Side chains at a nanobody's interface with a MoaD/ThiS family protein

The starting design was a 125-residue nanobody modelled against a MoaD/ThiS family protein from Chloroflexota. Its CDR3 loop lay along a target strand and reached over to a helix.

Target sequence: MKIEVNLVAAYKLIAQKGRLTLELPEKSSVHDVIKAVVKTAPALKSHWLEKDGSPSQQLHPFLNGDDVSTLSEGLNTCLETGDSLEFIPPLSGG

Starting nanobody: DVQLVESGGGLVQPGGSLRLSCAASGRPISNLVVGWFRQAPGKEREFVVAIDRRGRTYDAVSLEGRFTISRDNAKNTVYLQINSLRPEDTAVYYCASYEQDPDDDYVVLDVFVYWGQGTLVTVSS

Backbone model:
């Protein structure tokens, strides 16, 4: 299944890329995307992952415009083809 | 470094079939994601199909299964079988690859770093 990933502001600069397109197995989760993106852009690791490899509490992906933290499954939310994930740094500036 | 050379392009009639080849050197294709992309005149390059190191295939949904990827590790070669050719399939077809971590079960379309020069497929109207 095809997933679009958008990296915004500081994340775009760190990764040196603002958009990635992934082909993932069916029933892959937001967490699976986080791991794939960090592996693709290792400079994001210290910003997105804790020492134990778990996602940072400050990481708030948006799935099709919805904050993933507001979804019942959170980062374990399963994705569908054509879904879009947006990663926005936690600092307000807009 | 990986070098990729496509072959098998040409002029075909609508409804026909064509098999493209991508001969790789420098690294075994068994360690690579190998994919096919195409670019029609005036259009952006688009993903067609890929095969990962475990032999799993990834197809663009809009192509309705008319494109089949396969590989021959002994010849270090990947093939693209195109069936039921249509005029809109006219494009330059590119073979591309990147090295895959053995534990990965996904493909990233934006990290293909080794590219062939392309082979032209023309489907007469």
């Amino acid at each position: 299944m095809k997933i679009e990933v958008n990296l915004v502001a500081a994340y775009k600069l760190i990764a040196q890329k603002g958009r990635l397109t992934l082909e993932l197995p069916e029933k892959s989760s937001v967490h699976d995307v986080i791991k794939a993106v960090v592996k693709t852009a290792p400079a994001l690791k210290s910003h997105w992952l804790e020492k134990d490899g778990s996602p940072s509490q400050q990481l708030h992906p948006f799935l099709n415009g919805d904050d993933v933290s507001t979804l019942s499954e959170g980062l374990n939310t399963c994705l569908e083809t054509g879904d879009s994930l947006e990663f926005i740094p936690p600092l307000s500036g807009g | 470094d990986v070098q990729l050379v496509e072959s098998g392009g040409g002029l075909v009639q609508p409804g026909g079939s064509l098999r493209l080849s991508c001969a790789a050197s420098g690294r075994p294709i068994s360690n690579l994601v190998v994919g096919w992309f195409r670019q029609a005149p005036g259009k952006e390059r688009e993903f067609v199909v890929a095969i990962d190191r475990r032999g799993r295939t990834y197809d663009a949904v809009s192509l309705e299964g008319r494109f089949t990827i396969s590989r021959d590790n002994a010849k270090n070669t990947v093939y693209l079988q195109i069936n039921s050719l249509r005029p809109e399939d006219t494009a330059v077809y590119y073979c591309a690859s990147y090295e895959q971590d053995p534990d990965d079960d996904y493909v990233v379309l934006d990290v293909f770093v080794y590219w062939g020069q392309g082979t032209l497929v023309t489907v007469s109207s």

Numbering runs sequentially along each chain. Binder V107 and L109 made backbone hydrogen bonds with target strand residues E23 and T21, while binder D101 and D104 formed salt bridges with target K39 on the helix. Outside CDR3, binder F47 and Y58 rested against target E23.

Each step mutated the incumbent, the best nanobody so far, and was judged against it. All structures and binding effects here are computed estimates that await experimental confirmation.

Carrying Y106A and V108L in CDR3, the modelled complex appeared far less stable than the incumbent's. Binder Y106 had lain against target L24 and A36, and V108 against target L22. The variant could not be placed reliably. Losing the ring was a plausible cause, but the two mutations were not separated.

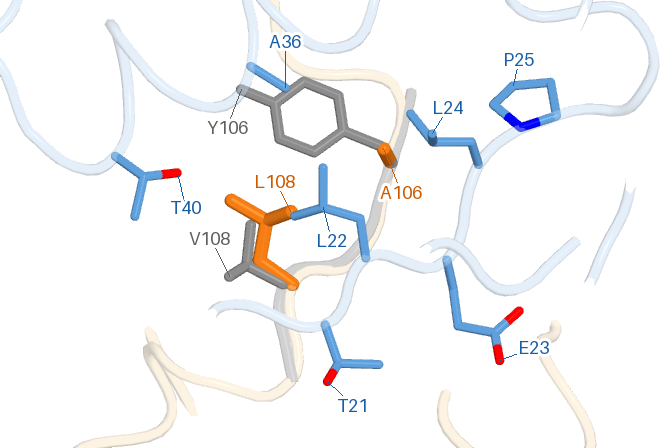
Y106A and V108L laid onto the earlier pose near target L22, L24 and A36, with old side chains gray, new ones orange and target residues blue. In every panel, a dashed line is a polar contact in that particular model; the description keeps to bonds found in a majority of the models.

The Y106M variant's predicted binding fell far short of the incumbent's. No dependable pose emerged, though the result suggested that a flexible hydrophobic chain could not replace a flat ring against target L24 and A36.

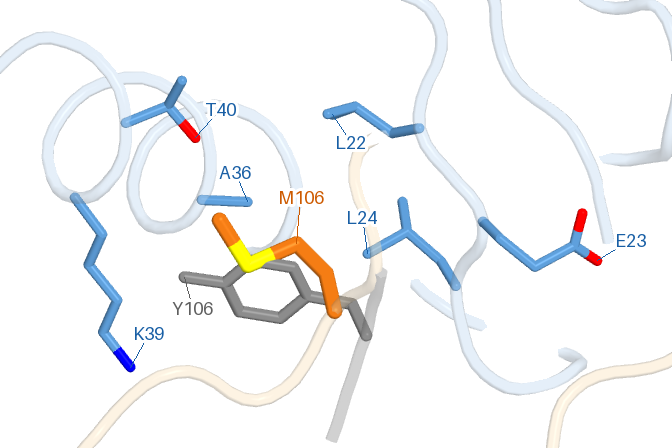
Y106M near target L24, A36 and K39.

With D110Y in place in CDR3, the binder was predicted to underperform the incumbent badly. The aspartate had touched target K17, L20 and T21 and hydrogen-bonded to the T21 backbone. The variant's placement was uncertain, but a bulky ring probably could not reproduce that arrangement.

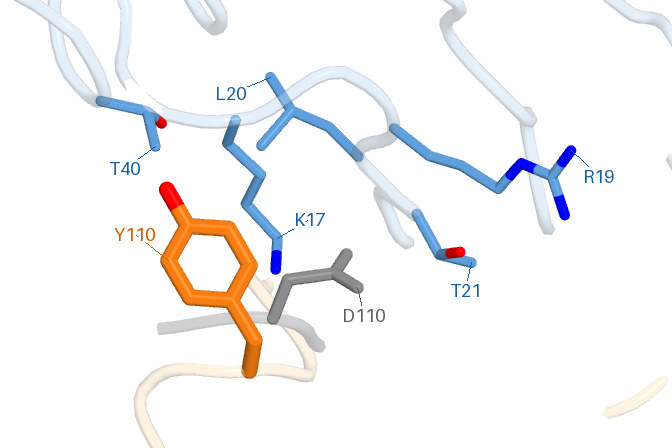
D110Y near target K17, L20 and T21.

For the binder carrying Y106E, computed association was strongly disfavored relative to the incumbent. There was no trustworthy pose to inspect. A carboxylate is costly to remove from water, and nonpolar target L24 and A36 would presumably offer little in return.

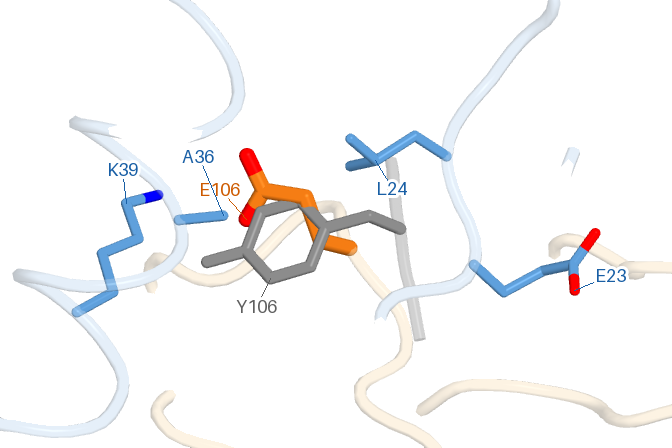
Y106E near target L24 and A36.

Engineered into the incumbent's CDR3, D104S loosened predicted binding. The aspartate had packed against target K39 and formed a salt bridge with it, whereas the neutral serine only grazed it. The lost charge pair was the likely cost.

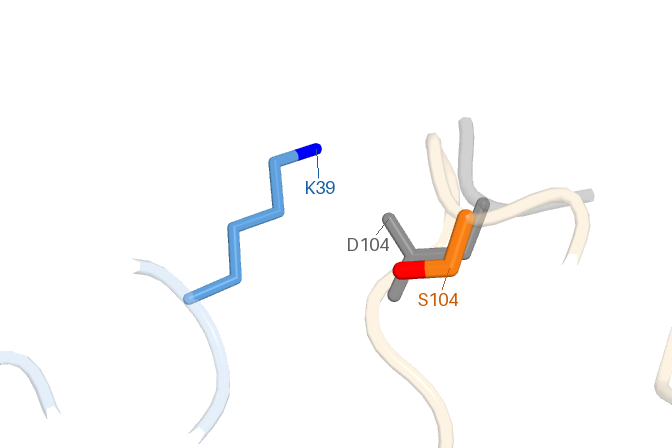
D104S beside target K39.

Given D104F instead, the nanobody was expected to be a far looser partner. Its binding geometry was unresolved. Phenylalanine, like serine, cannot pair with the charge of target K39, and its bulk may have added a further penalty.

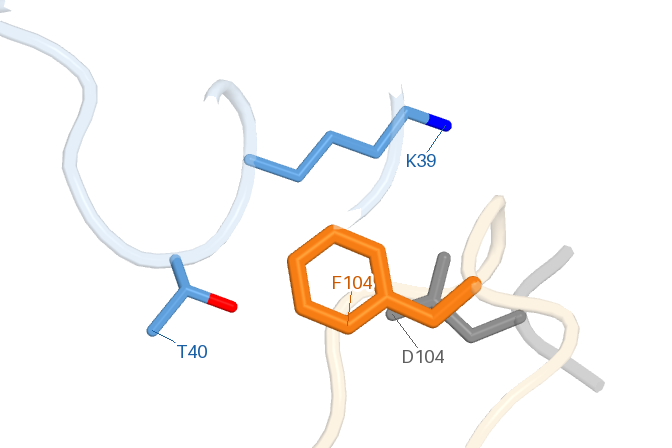
D104F near target K39 and T40.

Carrying V107E and V108D, the modelled complex appeared much less stable than the incumbent's. Binder V107 had bonded to the backbone of target E23, and V108 had rested on target L22. No convincing pose remained. Valines favor extended strands, so the acids may have disturbed both pairing and packing. The starting design remained the incumbent.

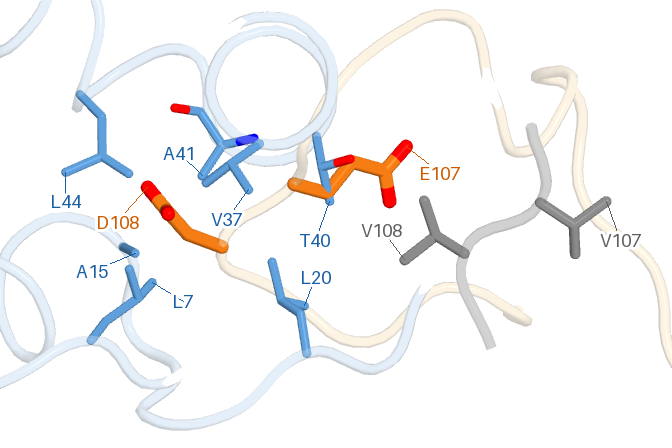
V107E and V108D laid onto the earlier pose, with target L20, V37 and T40 among the residues drawn.

The variant with Y58F in CDR2 and D110E in CDR3 outperformed the incumbent in predicted binding. Binder F58, lacking the hydroxyl, kept its contact with target E23 and added L24. The longer E110 gave up target K17 but retained L20, T21 and the bond to the T21 backbone, and gained a further hydrogen bond to T21. Binder L109 lost its contact with target E23. This step alone could not divide the credit, and both mutations were carried forward.

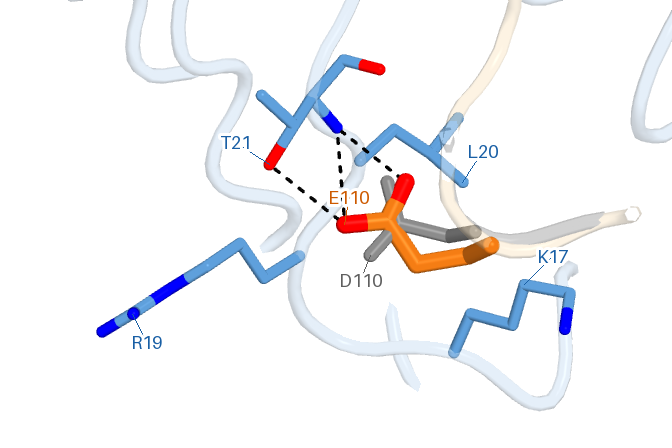
D110E near target K17, R19, L20 and T21.

With V111L in place in CDR3, the binder was predicted to outperform the incumbent. Valine had scarcely reached target T40 on the helix, whereas leucine, a carbon longer, settled against it. The added reach probably filled a gap, and L111 was kept.

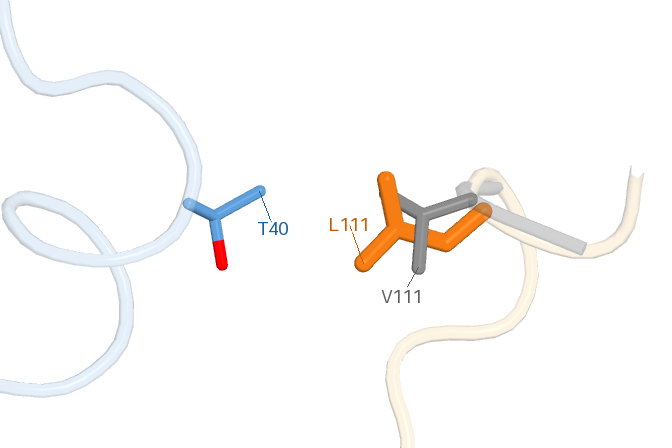
V111L beside target T40.

For the binder carrying F58Y and D105S, computed association was disfavored relative to the incumbent. The restored tyrosine still lay against target E23, but serine in CDR3 only brushed target P25, where aspartate had packed. Either mutation could have been responsible, and neither was kept.

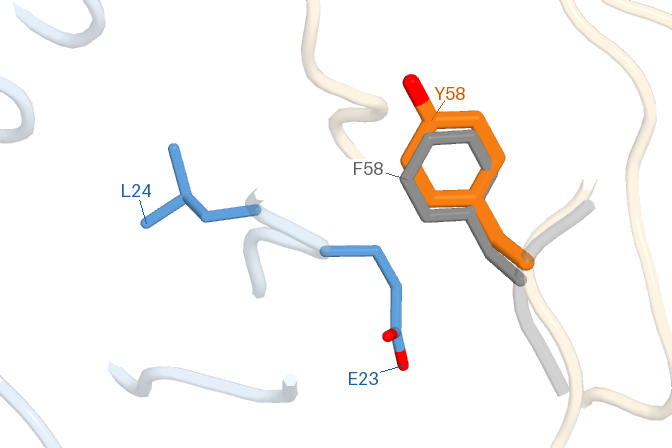
F58Y near target E23 and L24.

Engineered into the incumbent, the reversion E110D loosened predicted binding. Aspartate regained target K17 and kept the bond to the T21 backbone, but lost the packing and the additional hydrogen bond at T21. Binder L109 again touched target E23. This step isolated the benefit of glutamate, which seemed to lie in its reach, since the charge was unchanged.

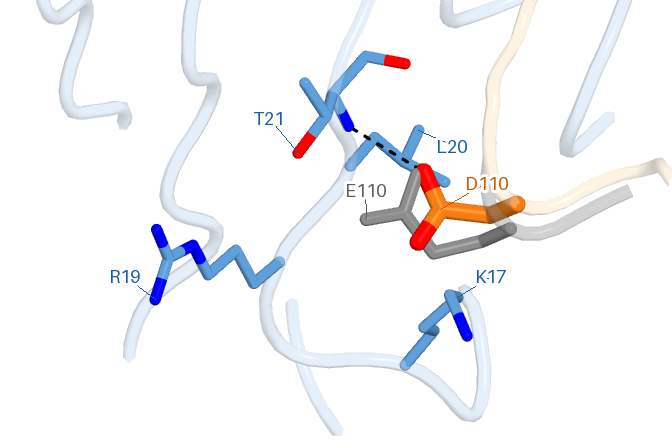
E110D near target K17, L20 and T21.

If given Y106S, the nanobody was expected to make a much looser partner. Serine still touched target L24 but no longer A36. Binder D101 and D104 also lost their salt bridges to target K39, and new contacts from binder D103 to K39 and binder V108 to target L22 did not compensate. The tyrosine thus appeared to position the surrounding loop as well as to pack.

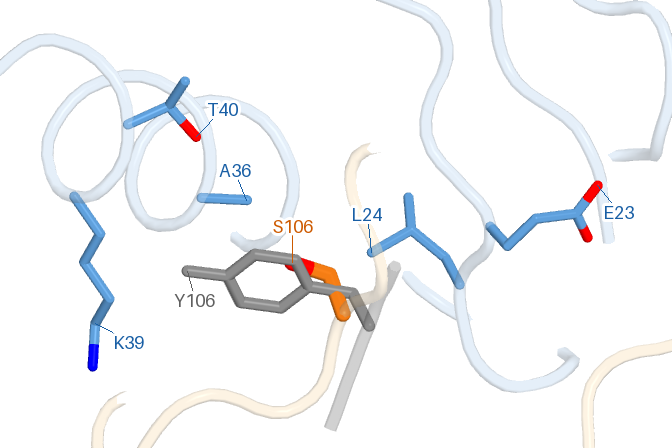
Y106S near target L24, A36 and K39.

Carrying D105L, the modelled complex appeared far less stable than the incumbent's. Leucine lay against target P25 as aspartate had, so the contacts did not explain the loss.

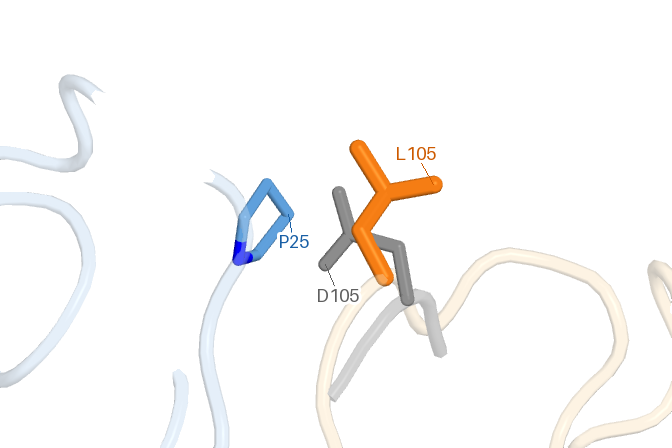
D105L beside target P25.

The F58L variant underperformed the incumbent in predicted binding. Leucine still met target E23, but binder framework residue F47 no longer did, although binder V108 gained contact with target L22. The ring at position 58 may have helped hold the neighboring framework against the target.

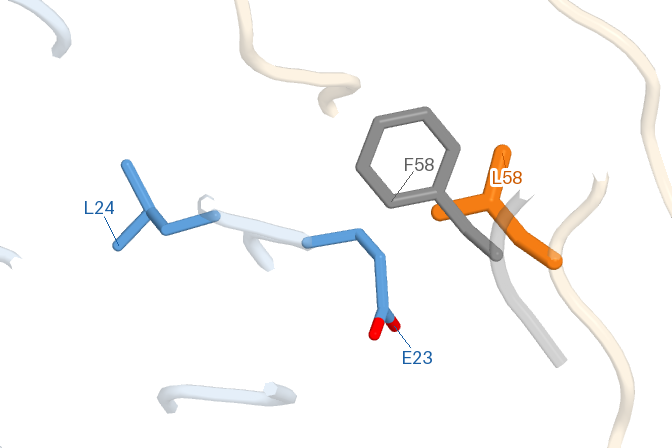
F58L near target E23 and L24.

With D52S in place in CDR2, the binder was predicted to outperform the incumbent. Neither side chain touched the target consistently, so the effect was presumably indirect. Target P25 exchanged its contact with binder D105 for one with binder F58, and binder V108 gained contact with target L22, perhaps reflecting a small shift in how the loops sat. This variant became the incumbent.

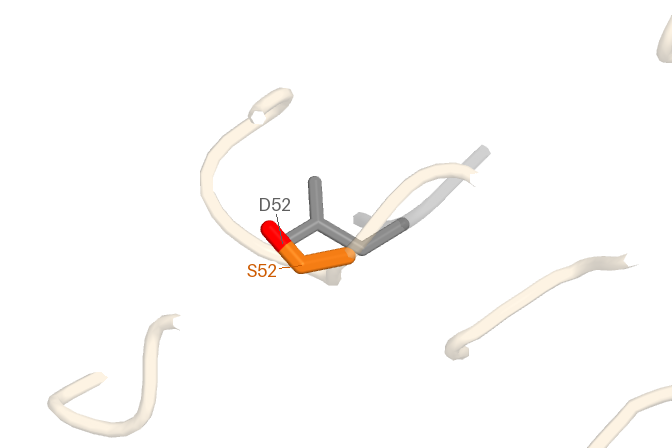
D52S, with no target residue near enough to be drawn.

For the binder carrying E110Y, computed association was strongly disfavored relative to the incumbent. The nanobody took a different pose, in which tyrosine lay on target L22 and E23 rather than L20 and T21, without the glutamate's hydrogen bonds. As with D110Y, the ring seemed unable to take over the acid's role.

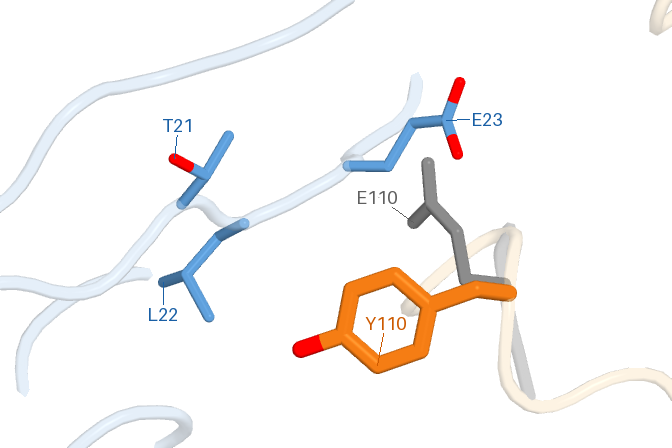
E110Y near target T21, L22 and E23, with the old binder laid onto the new pose.

Engineered into this later incumbent, Y106E greatly loosened predicted binding. Glutamate left target L24 and A36 for D32 and K35, forming a salt bridge with K35, while binder D101 stopped packing against target K39. The new charge pair was apparently a poor exchange for the ring's nonpolar contacts.

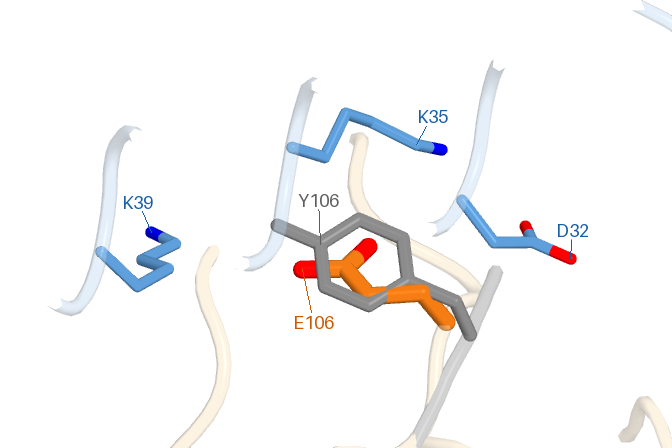
Y106E near target D32, K35 and K39, with the old binder laid onto the new pose.

Given D105L with S52 now present, the nanobody was expected to be a looser partner than the incumbent. Aspartate and leucine both merely skimmed target P25, so the contacts again offered no explanation. The aspartate may have mattered through its charge or its effect on loop shape.

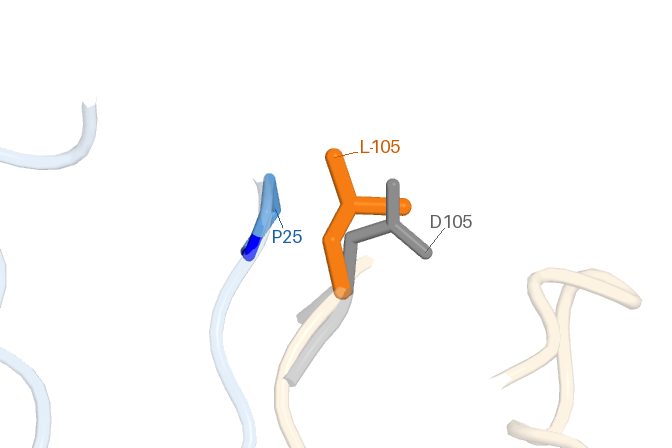
D105L next to target P25.

The best design overall carried D52S, Y58F, D110E and V111L. Its predicted binding was far better than the starting design's, and its confidently modelled interface also placed binder R56 against target P25.

Final nanobody: DVQLVESGGGLVQPGGSLRLSCAASGRPISNLVVGWFRQAPGKEREFVVAISRRGRTFDAVSLEGRFTISRDNAKNTVYLQINSLRPEDTAVYYCASYEQDPDDDYVVLELFVYWGQGTLVTVSS

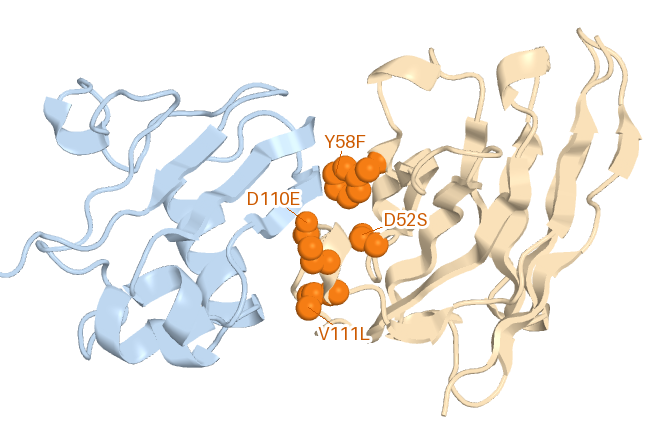
The whole final complex, with the target pale blue, the binder pale orange and the side chains that differ from the start as orange spheres.

For this target, the predictions favored a CDR3 that paired with the T21 to E23 strand through the backbone of binder residues 107 and 109, with valines retained at 107 and 108. They favored tyrosine at 106 against target L24 and A36, and glutamate at 110, long enough for extra hydrogen bonding to target T21. At the helix they favored an acid at 104, alongside binder D101, to meet target K39, and leucine at 111 to reach target T40. Phenylalanine at 58 suited the target's E23 to P25 stretch, while serine at 52 and aspartate at 105 were preferred despite little direct contact in the best design. The predictions argued against small, flexible or acidic replacements at 106, aromatic rings at 104 or 110, leucine at 58 or 105, and a pair of acids at 107 and 108.